# A minibinder against bacterial phosphopantetheine adenylyltransferase

A phenylalanine projects from a helix of bacterial phosphopantetheine adenylyltransferase, an enzyme of coenzyme A synthesis, close to the edge of a β-strand. The starting design, a 64-residue minibinder, covers the phenylalanine with its first helix and pairs its first strand with that edge.

Target sequence: MKAIYPGSFDPVHNGHLDLITRASDLFEHLTVAVYEESNQNVLFSSSERVNLISESILPYKKNVDVVPFSGLAVEFAKSLGAKFILRGLRAGFDFELEFEMALMWKKLNKHIDVVCLMSSLEYQFVYSSRIKEVVRLGGNITGLVPDNVIDAFKLKFK

Starting binder: LKKLTIEEQYEQAKEVAKQGLELTKEQREKGNKNAVVFIKFRVEKADDGEEQLIASLYLIQLPN

Folding the sequences together gives this model.
């Protein structure tokens, strides 16, 4: 069974990588689908975001691809023959958004199932906007992101 | 399958999500690091033939 994991990943963090790792054992193939266009202020370009994820996961997981995409996640899933869209779910903060997204995706393509993996407890409070805020304020993000992301922040703010 | 309003589909899914969180905590407390808890949102047909969104909770044991 094939799945996509759509997101902005701006940047990828260890909560994302934990989820990708666990999901790679559930599906025969997992495509991490990075939105090329964002309605949000992204710090990293789509190519930077794809590269940061790829460097962190591809040496260790052979059934995972990392690619950019545009447009609707359900159409991209269909184009790859994927019947599943993977999402992460953190306790209490994401549920309403994830339910609304699942309703929208059902409206667009009823043959795509949405799978929400519960995030590991140690990553419940890790998300990209908080990581960016901590870095902007001079905080230490070691252990929250892979080392290549730390280096990428240094280059971005050089 | 009983027809649910959108609000009832939301409440059904919310209850499943709460159960998923509790199950995740239970597996952590037992030291079961290879358990994966997930929720699947699936289109199901109701009694009247209308399609609706139903959440189901899953626990899967991964090999070491």
């Amino acid at each position: 069974m094939k799945a996509i994991y759509p997101g902005s990943f701006d940047p990828v963090h260890n909560g994302h990588l934990d989820l990708i790792t666990r999901a790679s054992d559930l599906f025969e193939h997992l495509t991490v689908a990075v939105y090329e266009e964002s309605n949000q202020n992204v710090l990293f370009s789509s190519s930077e975001r794809v590269n940061l994820i790829s460097e962190s996961i591809l040496p260790y997981k052979k059934n995972v691809d990392v690619v950019p995409f545009s447009g609707l996640a359900v159409e991209f899933a269909k184009s790859l023959g994927a019947k599943f869209i993977l999402r992460g779910l953190r306790a209490g903060f994401d549920f309403e958004l994830e339910f609304e997204m699942a309703l929208m995706w059902k409206k667009l393509n009823k043959h795509i199932d949405v799978v929400c993996l519960m995030s590991s407890l140690e990553y419940q409070f890790v998300y990209s906007s908080r990581i960016k805020e901590v870095v902007r304020l001079g905080g230490n993000i070691t252990g929250l992101v892979p080392d290549n992301v730390i280096d990428a922040f240094k280059l971005k703010f050089k | 399958l009983k027809k649910l309003t959108i609000e009832e589909q939301y409440e059904q899914a919310k209850e499943v999500a709460k159960q998923g969180l509790e199950l995740t905590k239970e597996q952590r407390e037992k030291g079961n690091k290879n358990a994966v808890v997930f929720i699947k949102f699936r289109v199901e047909k109701a009694d009247d033939g209308e399609e609706q969104l139903i959440a189901s909770l899953y626990l899967i044991q991964l090999p070491n």

All structures here are predictions, and every effect on binding is computed from them rather than measured. Each step changes the parent sequence, meaning the best design so far.

## The first strand and the helix beside it

The first step changes binder Phe41 to His, and predicted binding is greatly reduced. In the parent sequence, this first-strand residue lies against target Ala102, Val114 and Cys116, and its backbone hydrogen-bonds to Val114. With histidine, the complex cannot be modelled reliably. A smaller, more polar ring probably suits this hydrophobic pocket poorly.

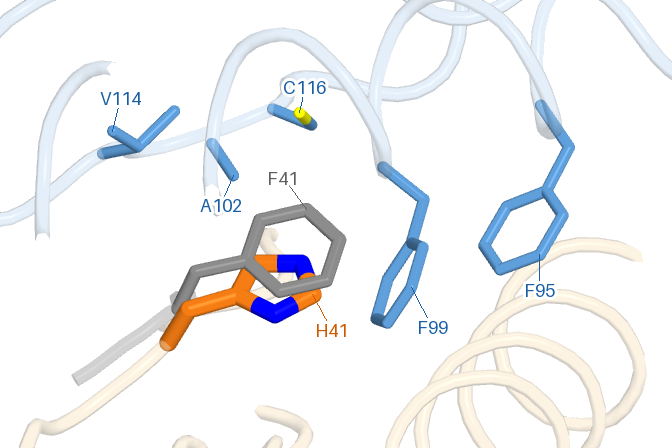
Phe41 to His, overlaid on the parent's pose near target Phe99, Ala102, Val114 and Cys116, with the old side chain gray, the new one orange and target residues blue. These views use one predicted model apiece and draw its polar contacts as dashes; the discussion ignores those that don't recur across predictions.

Changing Leu21 to Trp, in the binder's first helix, improves predicted binding. Leucine reaches only target Ala91, whereas the indole also meets Arg90 and Met118, plausibly burying more surface between loop and strand. Trp21 joins the parent sequence.

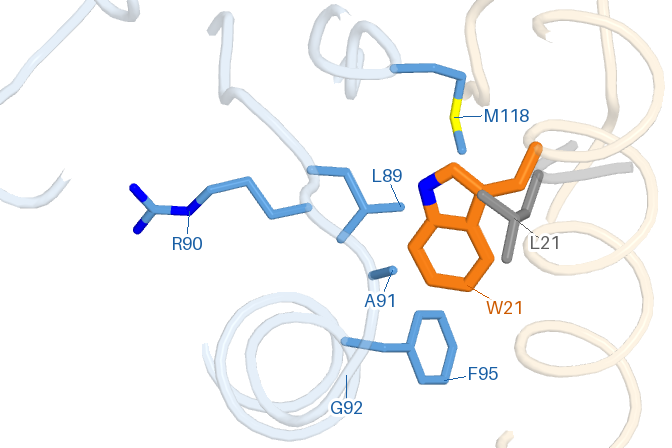
Leu21 to Trp, beside target Arg90, Ala91 and Met118.

With Gly20 to Leu, Trp21 to Ala and Thr24 to Tyr together, predicted binding is reduced. Leu20 presses more firmly on target Met118 and Tyr24 keeps that contact, but Ala21 no longer holds the target. Binder Val37 also loses its backbone hydrogen bond to Met118. Crowding there may disturb the strand pairing, though losing the indole could matter as much. Trp21 stays.

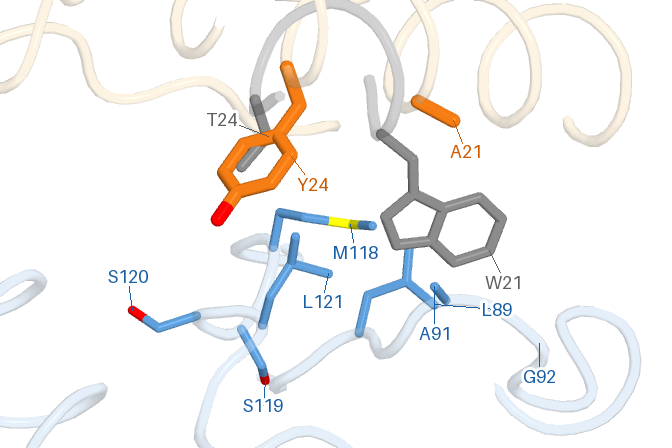
Trp21 to Ala and Thr24 to Tyr, around target Ala91, Met118 and Leu121.

The next step combines Ala17 to Ile, Trp21 to Leu and Arg42 to His, and predicted binding is sharply reduced. Ile17 adds target Leu89 to its contact with Phe95, but binder Ala13 slips off Phe95, and Leu21 retains only Met118. His42, like the arginine, just grazes the target. Losing tryptophan likely contributes, without clearly explaining so large a drop. None is kept.

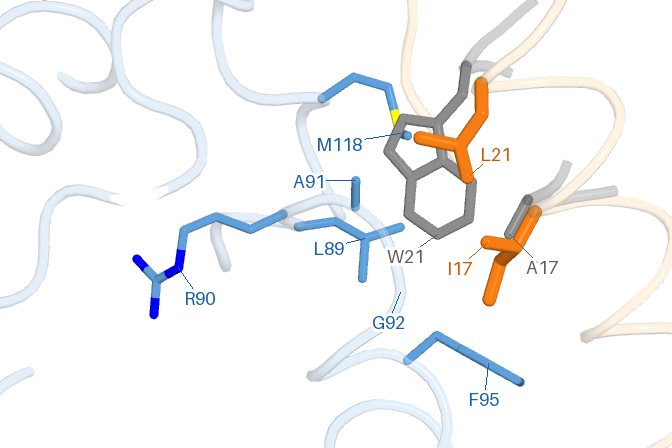
Ala17 to Ile and Trp21 to Leu, near target Leu89, Ala91, Phe95 and Met118.

## Along the paired strand

Phe41 to Glu with Arg42 to Pro greatly reduces predicted binding. No dependable binding mode emerges, so the pair is dropped. Glutamate would put a charge into the hydrophobic pocket, while proline restricts the backbone beside the hydrogen bond to target Val114. Either could be enough.

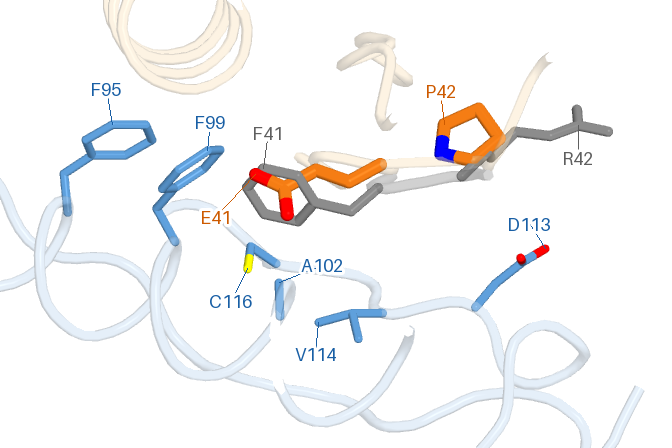
Phe41 to Glu and Arg42 to Pro, overlaid on the parent's pose by target Ala102, Asp113 and Val114.

After Phe38 to Leu and Phe41 to Leu, predicted binding is essentially unchanged. Leu38 keeps target Val115 and Leu117 but releases Leu26. Leu41 trades target Phe99 and Cys116 for Phe95 and preserves the backbone bond. The pocket seems to accept an aliphatic group, although the changes could offset each other. The parent sequence stands.

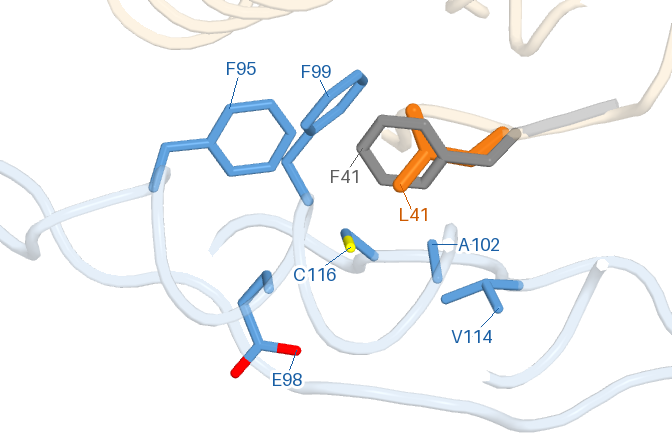
Phe41 to Leu, among target Phe95, Phe99, Ala102 and Val114.

Phe41 to Trp alone reduces predicted binding. The indole keeps phenylalanine's partners and adds target Phe95, while neighbouring binder Lys40 leaves target Val115 and forms a salt bridge with Asp113. Despite the added contacts, the ring may be too bulky to sit comfortably, and Phe41 remains.

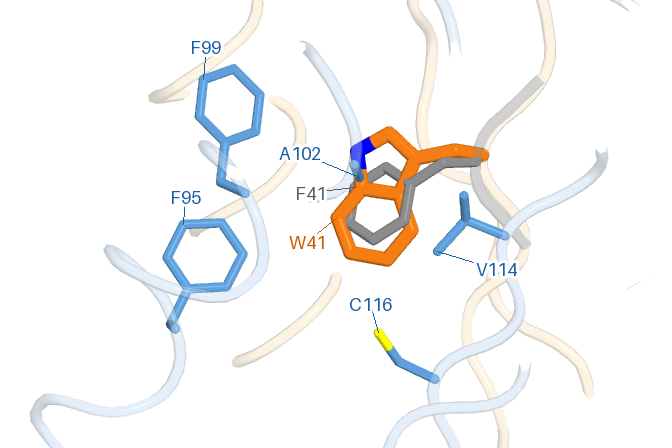
Phe41 to Trp, with target Phe95, Phe99, Ala102, Val114 and Cys116.

When Phe38 goes to Ala, predicted binding is improved. The ring lay against target Leu26, Val115 and Leu117; alanine only brushes the target strand, and binder Leu62 now reaches Leu26. Removing bulk may let the surfaces settle together, though the contacts alone do not establish this. Ala38 is carried forward.

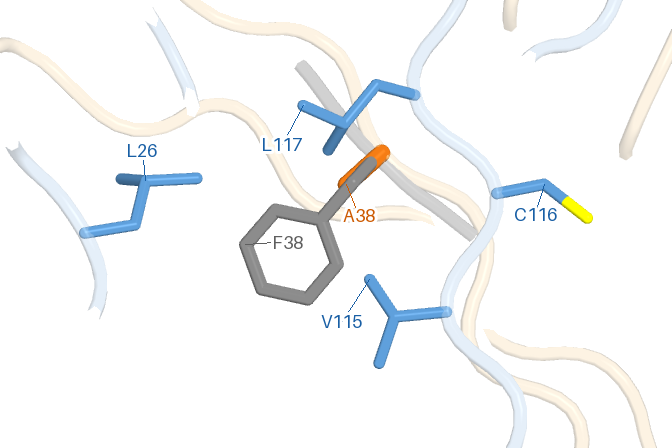
Phe38 to Ala, facing target Leu26, Val115 and Leu117.

## The helix face and the second strand

Lys14 to Glu with Ala17 to Pro leaves predicted binding greatly reduced. Both original residues touch target Phe95, and the variant has no trustworthy placement on the target. Proline within a helix removes a backbone hydrogen bond and probably distorts this face, but the charge reversal may contribute. Both are discarded.

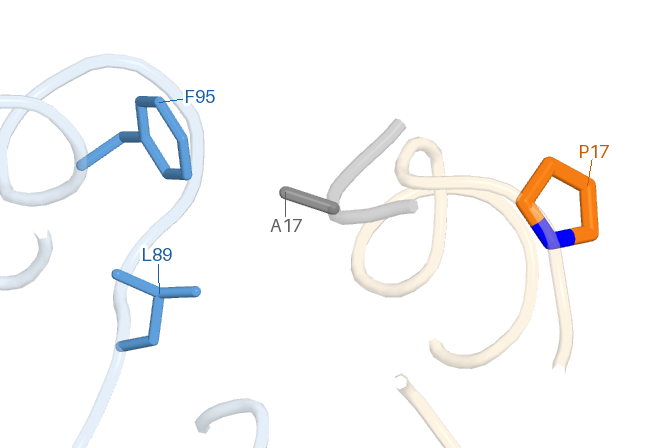
Ala17 to Pro, overlaid on the parent's pose beside target Leu89 and Phe95.

Arg28 to Glu and Leu53 to Met together improve predicted binding. Glu28 keeps target Leu121, adds Ser120 and accepts a hydrogen bond from the Leu121 backbone. On the binder's second strand, Met53 meets the same target residues as leucine: Phe99, Ala102, Leu103 and Lys106. Elsewhere, the backbone of binder Ala35 bonds to target Arg22, and binder Lys40 pairs with target Asp113. The new polar contacts may help, but neither change is isolated. Both enter the parent sequence.

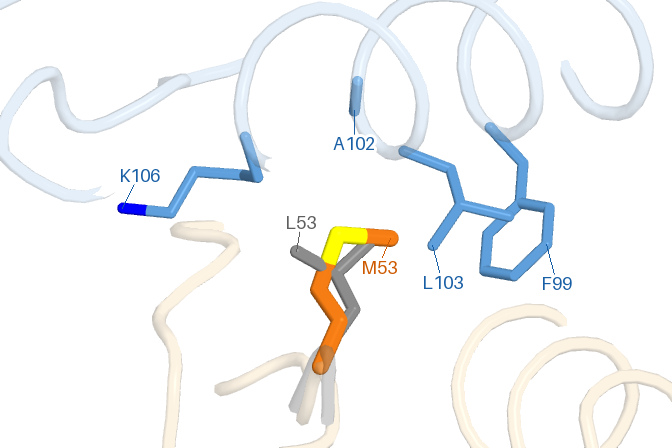
Leu53 to Met, against target Phe99, Ala102, Leu103 and Lys106.

For Ala17 to Gly plus Ala35 to Met, predicted binding is reduced. Glycine makes only glancing contact with target Phe95 and is a poor helix former, while Met35 loses the backbone bond to target Arg22. Either loss could explain the result, and both alanines stay.

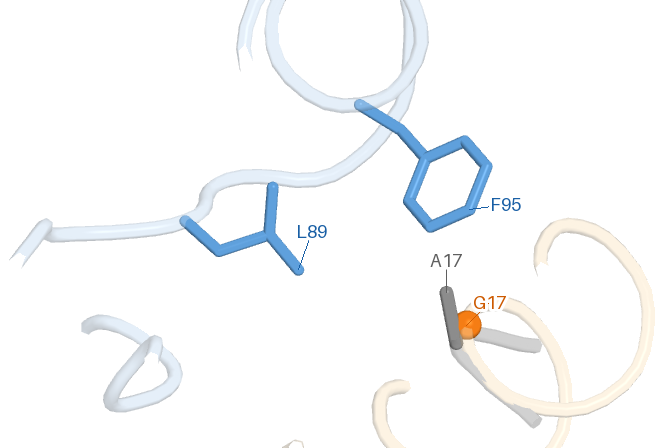
Ala17 to Gly, near target Leu89 and Phe95.

Combining Ile6 to Leu, Trp21 to Met and Met53 to Leu reduces predicted binding. Leu6 sits more firmly against target Leu103, Met21 keeps target Ala91 and Met118, and Leu53 retains its partners. The contacts offer little explanation, though a flexible methionine may cover the surface less well than an indole. The parent sequence is retained.

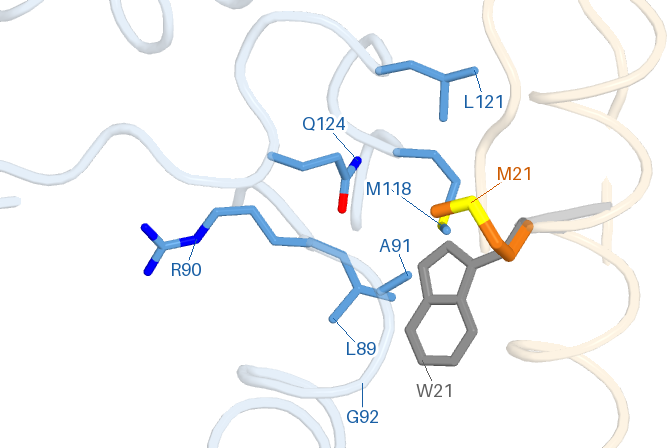
Trp21 to Met, by target Ala91, Met118, Leu121 and Gln124.

## The strand pairing and its charged rim

With Ile39 to Leu and Val43 to Thr, predicted binding is improved. Leu39 preserves both the backbone bond to target Cys116 and the contact with Met118. Valine merely rested against target Lys106, whereas the similarly shaped threonine hydrogen-bonds to it and to the backbone of target Lys110. A hydroxyl plausibly suits this polar rim, though Leu39 may share the credit. Both are kept.

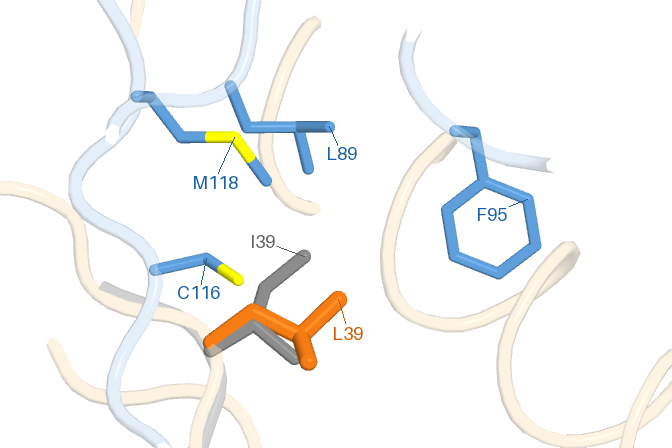
Ile39 to Leu, near target Leu89, Phe95, Cys116 and Met118.

Shortening Glu51 to Asp on the second strand leaves predicted binding about level. Either acid forms a salt bridge with target Lys110, whose flexible side chain can presumably accommodate both lengths. Glu51 stays.

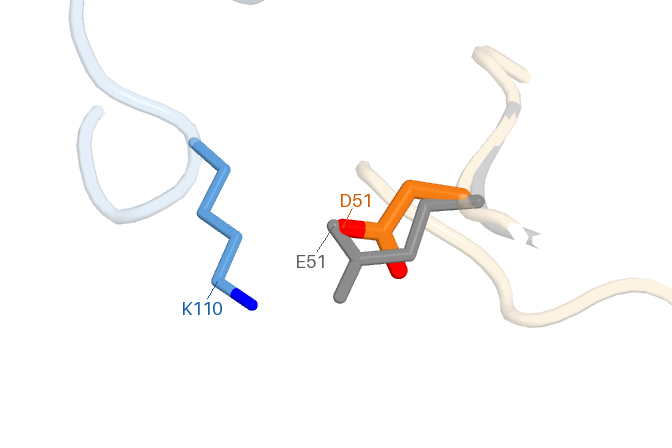
Glu51 to Asp, opposite target Lys110.

Ile6 to Leu with Lys40 to Arg also leaves predicted binding effectively unchanged. Leu6 still meets target Leu103. Arg40 maintains the salt bridge to target Asp113 and additionally reaches Phe84 and Val115, with no evident net benefit. Neither is adopted.

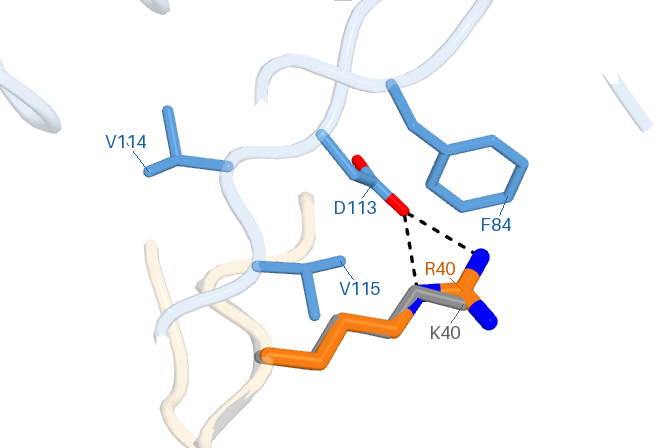
Lys40 to Arg, alongside target Phe84, Asp113 and Val115.

## Between the target's helix and strand

Ala17 to Phe, Lys40 to Val and Phe41 to Tyr together improve predicted binding. Where alanine touched only target Phe95, Phe17 also spans Leu89, Ala91 and Met118. Val40, a good strand former, lies against target Val115, and binder Arg42 takes over the salt bridge to target Asp113. Tyr41 keeps phenylalanine's contacts. Fuller hydrophobic burial is a likely cause, although no change is tested alone. All three pass into the parent sequence.

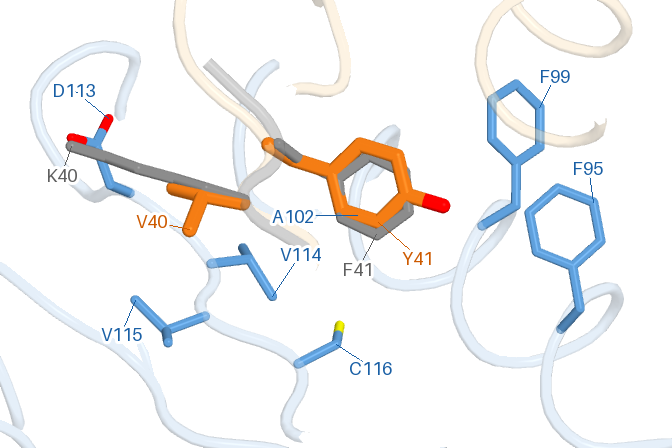
Lys40 to Val and Phe41 to Tyr, with target Phe99, Ala102, Asp113, Val115 and Cys116.

On changing Phe17 to Ile, Tyr41 to His and Glu51 to Val, predicted binding is reduced. Ile17 loses target Ala91, His41 loses target Phe99 and Cys116, and Val51 cannot form the salt bridge to target Lys110. Binder Arg42 also releases target Asp113. This echoes the earlier histidine result, but several losses coincide. The changes are set aside.

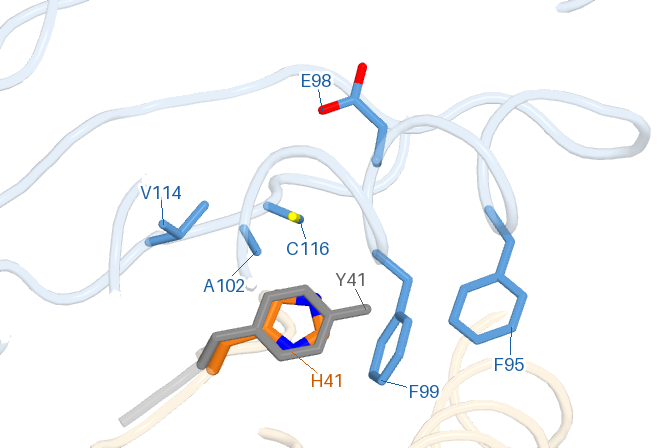
Tyr41 to His, near target Phe99, Ala102, Val114 and Cys116.

## The whole interface

The best design carries Phe17, Trp21, Glu28, Ala38, Leu39, Val40, Tyr41, Thr43 and Met53. Its predicted binding is greatly improved over the start, and its interface is modelled with confidence.

Final binder: LKKLTIEEQYEQAKEVFKQGWELTKEQEEKGNKNAVVALVYRTEKADDGEEQMIASLYLIQLPN

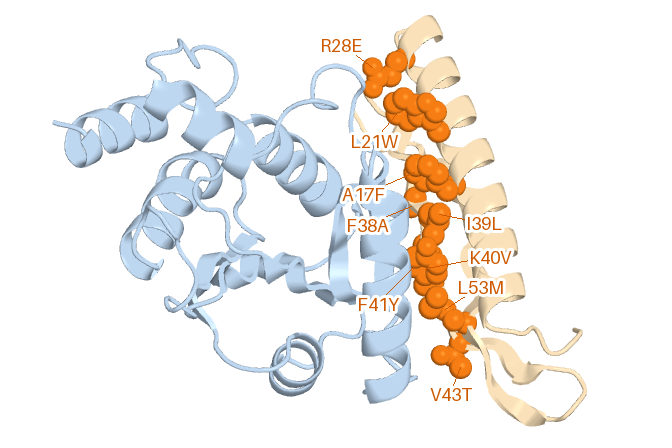
The final complex, with the target pale blue, the binder pale orange and side chains that differ from the start as orange spheres.

The predictions favor a binder that extends the target's sheet, with backbone bonds from positions 37, 39 and 41 to target Met118, Cys116 and Val114. Binder position 41 does best with phenylalanine or tyrosine, and may tolerate leucine. Position 38 prefers small alanine to phenylalanine.

On the binder helix, Tyr10, Ala13, Lys14 and Phe17 surround target Phe95, while tryptophan at 21 covers target Ala91 and Met118. Binder Met53 supplies hydrophobic contact around target Phe99 and Leu103. At the edges, the favored design offers an acid at 28 to the target's Leu121 backbone, arginine at 42 to Asp113, a hydroxyl at 43 to Lys106 and either acid at 51 to Lys110.

The predictions argue against histidine or tryptophan at binder position 41 and a smaller residue at 21. From combined changes only, they also discourage a charge at 41, glycine at 17, and proline in the contact helix or paired strand.